# An antibody Fv against a PadR domain protein

The target is the transcription regulator PadR N-terminal domain-containing protein.

Target sequence: MATSTQMLKGILDGCLLAVIARGETYGYEMIEKLEQYGFHMISEGSIYPVLMRMQKDGLVTTVTKASPSGPKRKYYSITELGTERLEDFEEKWNDLSKAVNTLFHKQ

Starting Fv, numbered sequentially along each chain: VH: EVQLVESGGGLVQPGGSLRLSCAASGFTSNRPWMHWVRQAPGKGLEWVASIKPRLGLISYADSVKGRFTISADTSKNTAYLQMNSLRAEDTAVYYCARSEFVREYIGGKLKRVLKPYWGQGTLVTVSS VL: DIQMTQSPSSLSASVGDRVTITCRASQSIFIELAWYQQKPGKAPKLLIYSASSLQSGVPSRFSGSRSGTDFTLTISSLQPEDFATYYCQQYFILTWTFGQGTKVEIK

The predicted pose of the binder on its target:
């Protein structure tokens, strides 16, 4: 439990950037999209600090407007800097996952 | 030395088509943002289109949506702008631009920042 | 879209004057702001990127600064070769936008 939560915290910003890069979206919708990919134990309380940090760092931008489900929401879009951060994350993740998988096959 | 070279400009009749090319060389990254920007005679700068090929992100100015198509061939480090249904108001110098990470010493630390690079432009004239 | 409001649209100045040109972004663009100089018949020349980083080969009399969404280009002591049109540009999001330009003329 703690190990899974710690691992998620280490990759959550990359995962959120990936979801945002696929199209403009808002917090609750991001959670739904991540759950469709098999992520669990994600809440608005866990993503909003990350979203705020990413906005402060210039990785995402926001606009408030009506949503398909009715109420106004803060929509997030990826920036050029955000796309560079996302691509760097994907490269680093590919390298890490390859190294870990190689270690597991060392038998 | 980094370089962006536009080509394919020329004279075309209204309703006609042109394809512009932008060849990039000397850049260290293979993860480009490529952009087209135009400037009509005596006017300011107007963004036209952008592409991030690796992520499949594309955007167009409202003035060209449905008529222009941006594309890229990453193996050739080349971006393209297919311009169809051309109008007199599309007459402009068309510049290719690219956003690239560069490393800079800021506050004693080596940081990666985005920097825009520009070509010299190619003229498109739409006239009957 | 992000609007870039540049002012003034033109100014007259003498050699040696301090010149200040401003741009205001309609929303946060982080530091992703560039300043260009353009002379008739020439491509725009990059002066400043990342709001305050001086492009190689550009004289140190040019400087850029940021306060929130307000950006400033300063020429500390105007030279004869500085009479040109200046543009600001945000490159924070995919839909690039430019200021309307500032023509700097000799008094």
């Amino acid at each position: 439990m703690a190990t899974s939560t710690q691992m998620l915290k280490g990759i959550l910003d990359g995962c959120l950037l990936a979801v945002i890069a696929r199209g403009e979206t808002y917090g609750y919708e991001m959670i739904e999209k991540l759950e469709q990919y098999g992520f669990h134990m994600i809440s608005e309380g866990s993503i909003y600090p990350v979203l705020m940090r990413m906005q402060k760092d210039g990785l995402v931008t926001t606009v408030t407007k009506a949503s398909p489900s009715g109420p106004k929401r803060k929509y997030y879009s990826i920036t050029e800097l955000g796309t560079e951060r996302l691509e760097d994350f994907e490269e680093k993740w590919n390298d890490l996952s390859k190294a870990v998988n190689t270690l597991f096959h060392k038998q | 030395e980094v370089q962006l070279v536009e080509s394919g400009g020329g004279l075309v009749q209204p309703g006609g088509s042109l394809r512009l090319s932008c060849a990039a060389s000397g850049f260290t990254s293979n993860r480009p943002w490529m952009h087209w920007v135009r400037q009509a005679p005596g006017k300011g700068l107007e963004w036209v289109a952008s592409i991030k090929p690796r992520l499949g992100l594309i955007s167009y100015a409202d003035s060209v949506k449905g008529r222009f198509t941006i594309s890229a061939d990453t193996s050739k480090n080349t971006a393209y702008l297919q311009m169809n249904s051309l109008r007199a108001e599309d007459t402009a110098v068309y510049y290719c631009a690219r956003s690239e990470f560069v490393r800079e010493y800021i506050g004693g630390k080596l940081k990666r920042v985005l920097k825009p690079y520009w070509g010299q432009g190619t003229l498109v004239t739409v006239s009957s | 879209d992000i609007q870039m409001t540049q002012s003034p649209s033109s100014l007259s100045a003498s050699v040696g004057d301090r010149v200040t040109i401003t741009c205001r972004a309609s929303q946060s663009i982080f530091i992703e702001l560039a300043w260009y100089q353009q002379k008739p018949g020439k491509a725009p020349k990059l002066l400043i990127y990342s709001a305050s980083s001086l492009q190689s080969g550009v004289p140190s009399r040019f400087s850029g600064s940021r306060s929130g969404t307000d950006f400033t280009l300063t020429i500390s002591s105007l030279q004869p070769e500085d009479f040109a049109t200046y543009y600001c540009q945000q490159y924070f999001i995919l839909t690039w936008t430019f200021g309307q330009g500032t023509k700097v003329e000799i008094k």

All structures here are computed, and each mutation's effect is inferred from a prediction rather than measured.

## The heavy-chain loops

What does VH R31→D, in CDR-H1, do to the starting design?

Predicted binding is far weaker. In the parent, R31 forms a salt bridge with the target's E91, packs against E87 and D88, and hydrogen-bonds to the E87 backbone. The mutant has no reliable pose. Aspartate probably fails to reach these partners and is repelled by their negative charge. The starting design remains the parent.

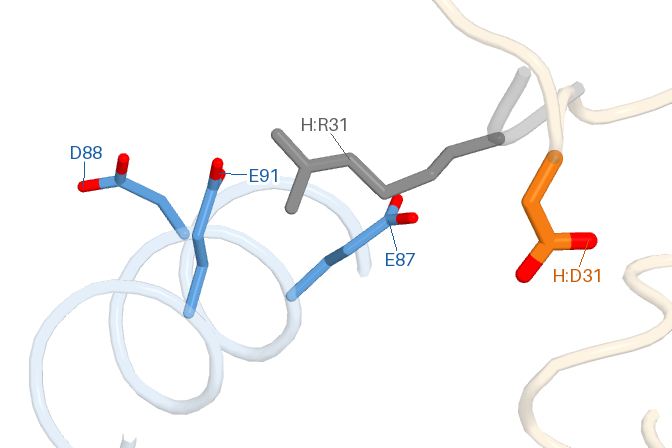
VH R31→D near the target's E87, D88 and E91, with the old side chain gray, the new one orange and target residues blue. The close-ups each come from a single predicted structure, whose polar contacts are dashed; the text counts only contacts that most of the models share.

How does a design with VH K52→L, R54→P and L114→Y plus VL S28→T fare?

Computed binding goes down sharply, and the model cannot place the Fv with confidence. In the parent's CDR-H2, K52 pairs with the target's E84 and E87, and R54 with E87 and E90. Leucine and proline cannot make these salt bridges, a likely cost. However, VH L114 also lies against the target's E80 and L81, and VL S28 grazes T61, so no single mutation can be blamed. None is kept.

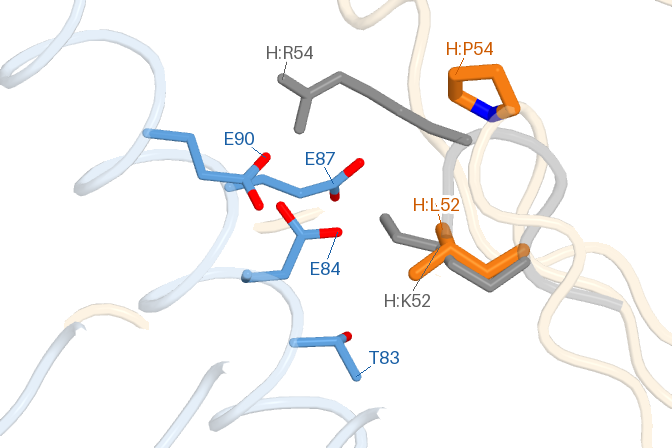
VH R54→P and K52→L, laid onto the parent's pose, with the target's T83, E84, E87 and E90.

## The light-chain loops and their VH partners

What follows from VH V113→I and L114→R with VL E32→Q and F92→L?

Predicted binding is about the same. VH R114 gains a salt bridge with the target's E80 but gives up packing on L81. VL L92 keeps its backbone hydrogen bond to E80 and its packing on T61 and T79, losing only G58. VL Q32 loses a faint touch on L81, and VH 113 has no lasting contact either way. These small gains and losses may cancel, and the parent is unchanged.

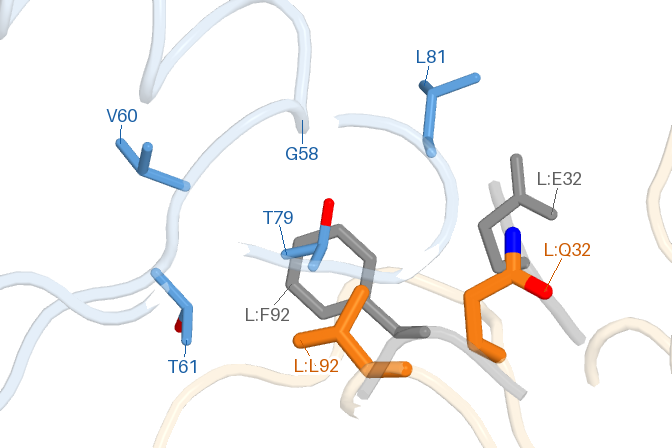
VL F92→L and E32→Q with the target's G58, V60, T61, T79 and L81.

What happens when VH R112→P joins VL F30→T, Y91→E and I93→V?

The set is predicted to destabilize the complex, leaving its pose uncertain. VL F30 in CDR-L1 covers the target's D57, G58 and L81, a surface probably too broad for threonine. The other three residues only brush the target, though VL Y91→E could put a negative charge near its E80. Their separate effects are unknown, and the design is dropped.

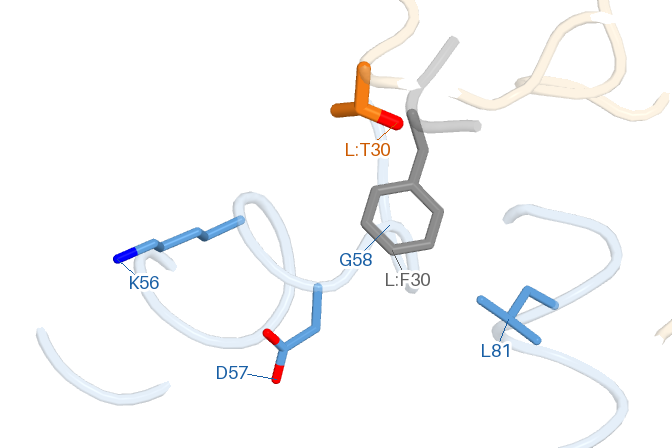
VL F30→T, laid onto the parent's pose, with the target's K56, D57, G58 and L81.

How do VH R54→M, L55→I and F101→Y behave alongside VL F92→L?

They are expected to reduce affinity greatly, and no dependable pose emerges. Methionine cannot replace the salt bridges from VH R54 to the target's E87 and E90. Isoleucine reshapes a side chain that rests on T83, L86 and E87, and tyrosine adds a hydroxyl to the ring lying on L81 and E84. VL F92→L was tolerated in other company, which points tentatively to the VH mutations. The parent stays.

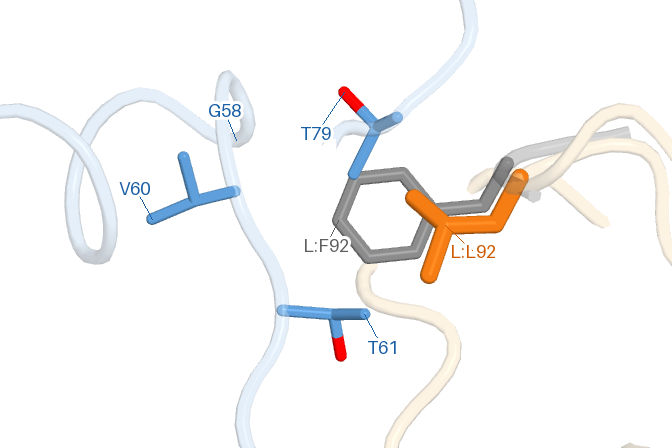
VL F92→L with the target's G58, V60, T61 and T79.

## CDR-H2 and the surrounding loops

What is the effect of VH L55→V alone?

Computed binding goes down. In the parent, this CDR-H2 leucine packs along a target helix at T83, L86 and E87, whereas the valine design has no trustworthy pose. Valine is also hydrophobic, but it is shorter and branches next to the backbone, so reach and shape seem to matter. Leucine is retained.

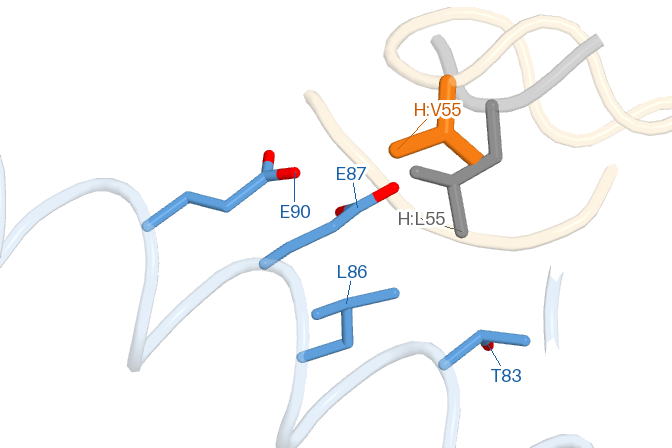
VH L55→V with the target's T83, L86, E87 and E90.

What about VH L55→N and L57→Y together with VL F92→W and L94→F?

This design is predicted to destabilize the complex severely, and its placement is unresolved. Asparagine brings a polar amide to the spot where VH L55 meets the target's L86. The other mutations enlarge side chains: VH L57 near the target's A21 and T83, VL F92 against G58, T61 and T79, and VL L94 near I78 and E80. Lost hydrophobic packing and crowding are both plausible causes. All four are discarded.

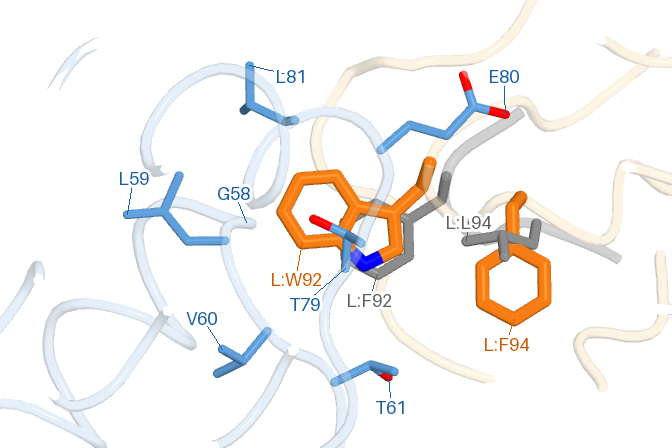
VL F92→W and L94→F, laid onto the parent's pose, with the target's G58 to T61 and T79 to L81.

What does VH R31→N do?

Predicted binding is much weaker, again without a settled pose. Asparagine is neutral, so repulsion alone cannot explain the results at this position. Both it and aspartate lack the length and positive charge that let arginine lie across the target's E87 and D88 and pair with E91, and that is probably the shared problem. R31 stays.

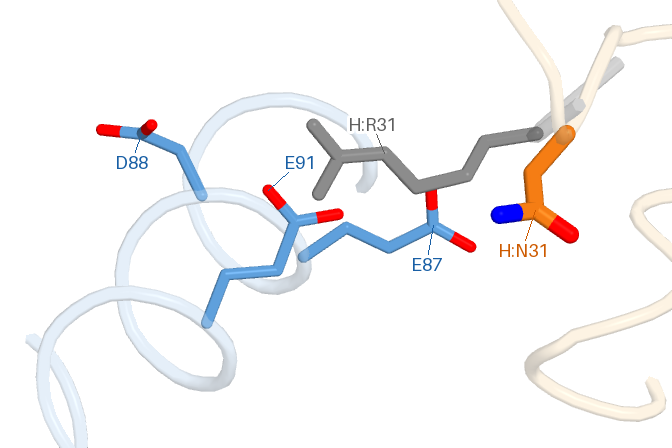
VH R31→N with the target's E87, D88 and E91.

## CDR-H3 and CDR-H1

How does the design respond to VH R112→L in CDR-H3?

The mutation is expected to reduce affinity, and the model loses confidence in the pose. In the parent, VH R112 only just reaches the target's D88, so direct contacts explain little. Its charge may attract the acidic helix from a distance, or it may support the loop's shape. The starting design is still the parent.

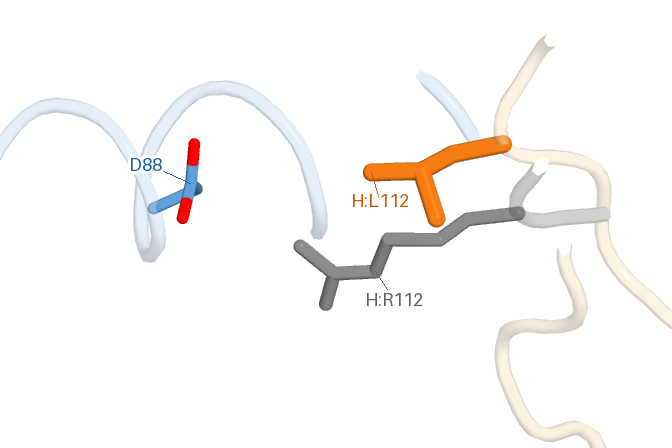
VH R112→L with the target's D88.

What comes of VH S29→G and P32→Y in CDR-H1, with VH R103→K and K109→E in CDR-H3?

Computed binding goes up sharply. None of these positions holds a steady contact with the target before or after, but other residues shift. VH K52 and L57 now pack on the target's T83, and VH F101 on E80. Meanwhile VH K52 loses its salt bridge to E84, W33 its packing on E80, and S99 its hydrogen bond to E80.

This exchange does not clearly explain so large a gain. Adding glycine and removing proline may let CDR-H1 settle differently, but no mutation can be credited individually. All four are carried forward in the new parent.

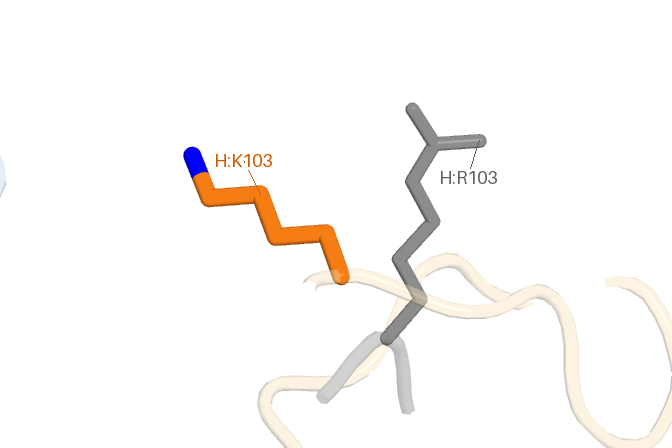
VH R103→K, with no target residue close enough to be drawn.

On this parent, what does VH P116→A in CDR-H3 do?

It is predicted to stabilize the complex. Neither residue makes a lasting target contact, so the effect is presumably indirect: alanine may relax the backbone at the base of the loop. VH W33 gains a hydrogen bond to the target's E80, and VL L94 packs on T83. In exchange, VH R31 loses its hydrogen bond to the E87 backbone, VH L57 leaves T83, and VH R112 loses a salt bridge to E80. This design becomes the parent.

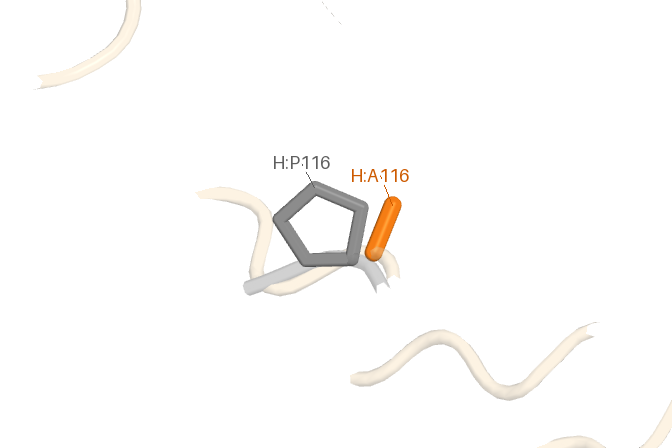
VH P116→A, with no target residue near enough to be shown.

## Across both chains

How does the Fv fare with VH R31→M and R54→K plus VL E32→D and I93→V?

Predicted binding is far weaker. VH R31 pairs with the target's D88 and E91 in this parent, while methionine, long but uncharged, holds no steady contact. VH K54 still pairs with E87 and trades E90 for E91. The shorter VL D32 no longer packs on L81, and VL V93 grazes T61 as isoleucine did. Losing R31 fits the earlier single mutations, though the others may contribute. The parent is kept.

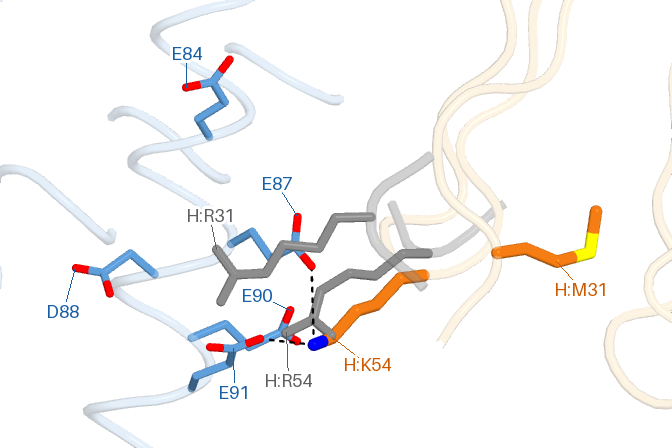
VH R54→K and R31→M with the target's E84, E87, D88, E90 and E91.

What results from VH W33→Q, L55→F and R112→L with VL F92→S?

A large drop in affinity is expected, and no pose is convincing. All four positions touch the target in the parent. VH W33 hydrogen-bonds to E80, VH L55 rests on T83, L86 and E87, and VL F92 covers G58 and T79. VH R112 by now packs on L81 and pairs with E84. Removing two aromatic rings and a charge while enlarging L55 probably disturbs several parts of the interface at once. The design is set aside.

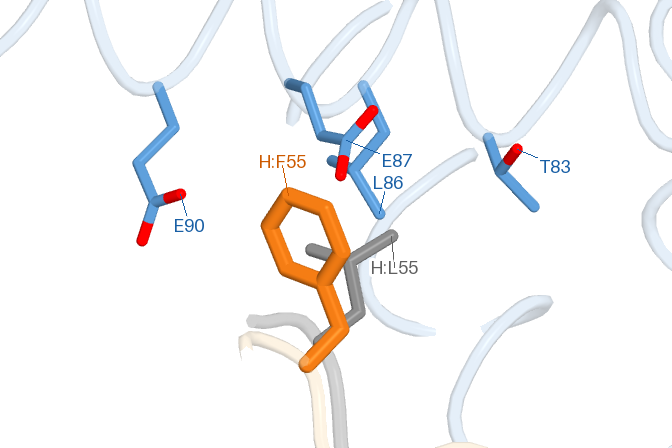
VH L55→F, laid onto the parent's pose, with the target's T83, L86, E87 and E90.

What do VH R31→Y and L55→F do with VL E32→N and F92→L?

Computed binding goes down steeply. VH Y31 packs on the target's E87 and E91 and hydrogen-bonds to E90, but makes no salt bridges. VH F55 keeps L86 and E87 and loses T83. Nearby, VH K52 and R54 stop packing on E87, and R54 loses its salt bridge there, perhaps displaced by the new rings. VL N32 leaves L81, while VL L92 swaps G58 for T61. The lost charge pairs are a likely cause, and the parent stands.

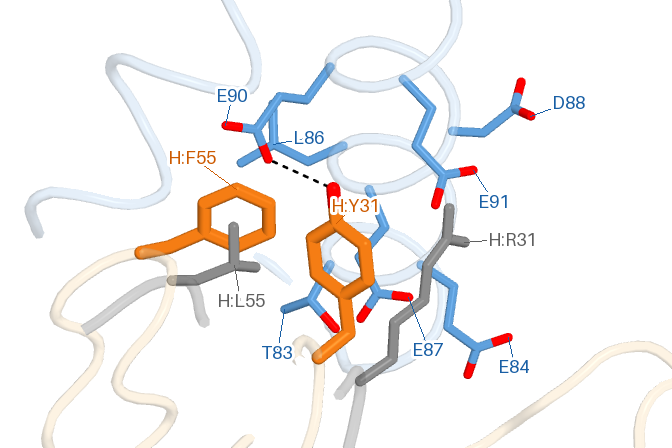
VH R31→Y and L55→F with the target's T83, E84, L86, E87, D88, E90 and E91.

## What the target wants

The best design carries VH S29→G, P32→Y, R103→K, K109→E and P116→A. Its modelled interface is confident, and its predicted binding is far stronger than at the start.

Final sequence: VH: EVQLVESGGGLVQPGGSLRLSCAASGFTGNRYWMHWVRQAPGKGLEWVASIKPRLGLISYADSVKGRFTISADTSKNTAYLQMNSLRAEDTAVYYCARSEFVKEYIGGELKRVLKAYWGQGTLVTVSS VL: DIQMTQSPSSLSASVGDRVTITCRASQSIFIELAWYQQKPGKAPKLLIYSASSLQSGVPSRFSGSRSGTDFTLTISSLQPEDFATYYCQQYFILTWTFGQGTKVEIK

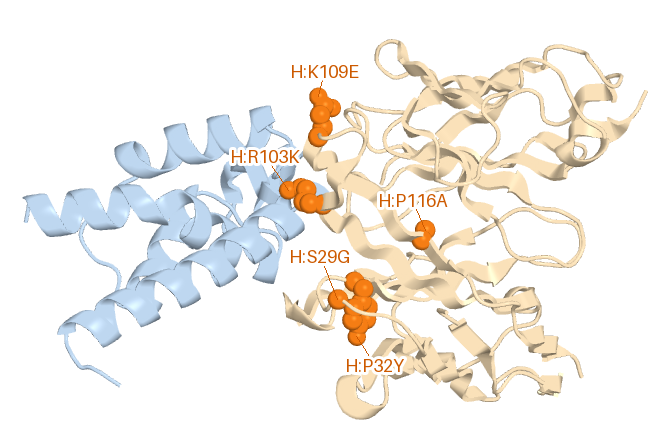
The whole final complex, with the target pale blue, the binder pale orange and side chains that differ from the start as orange spheres.

The predictions favor long, positively charged side chains facing the target's acidic helix. VH R31 pairs with D88 and E91, K52 with E87, R54 with E87 and E90, and R112 with E84. Single mutations support R31 and R112, while the case for K52 and R54 rests on combined changes.

They also favor fitted hydrophobic packing, with leucine at VH 55 against the target's T83, L86 and E87. Around the target's E80, VH W33 and the VL F92 backbone supply hydrogen bonds, and VH F101 adds packing. VL F30, F92 and L94 together cover G58, T79 and T83, and leucine can be tolerated at VL 92.

The models argue against neutral or acidic replacements for the contacting basic residues, and against shortening VH L55. Polar or bulkier residues there also fared poorly, though only in combinations. Both predicted gains came from positions with no steady target contact, so the favored route is to keep the contact residues and vary the CDR-H1 and CDR-H3 positions that may orient them.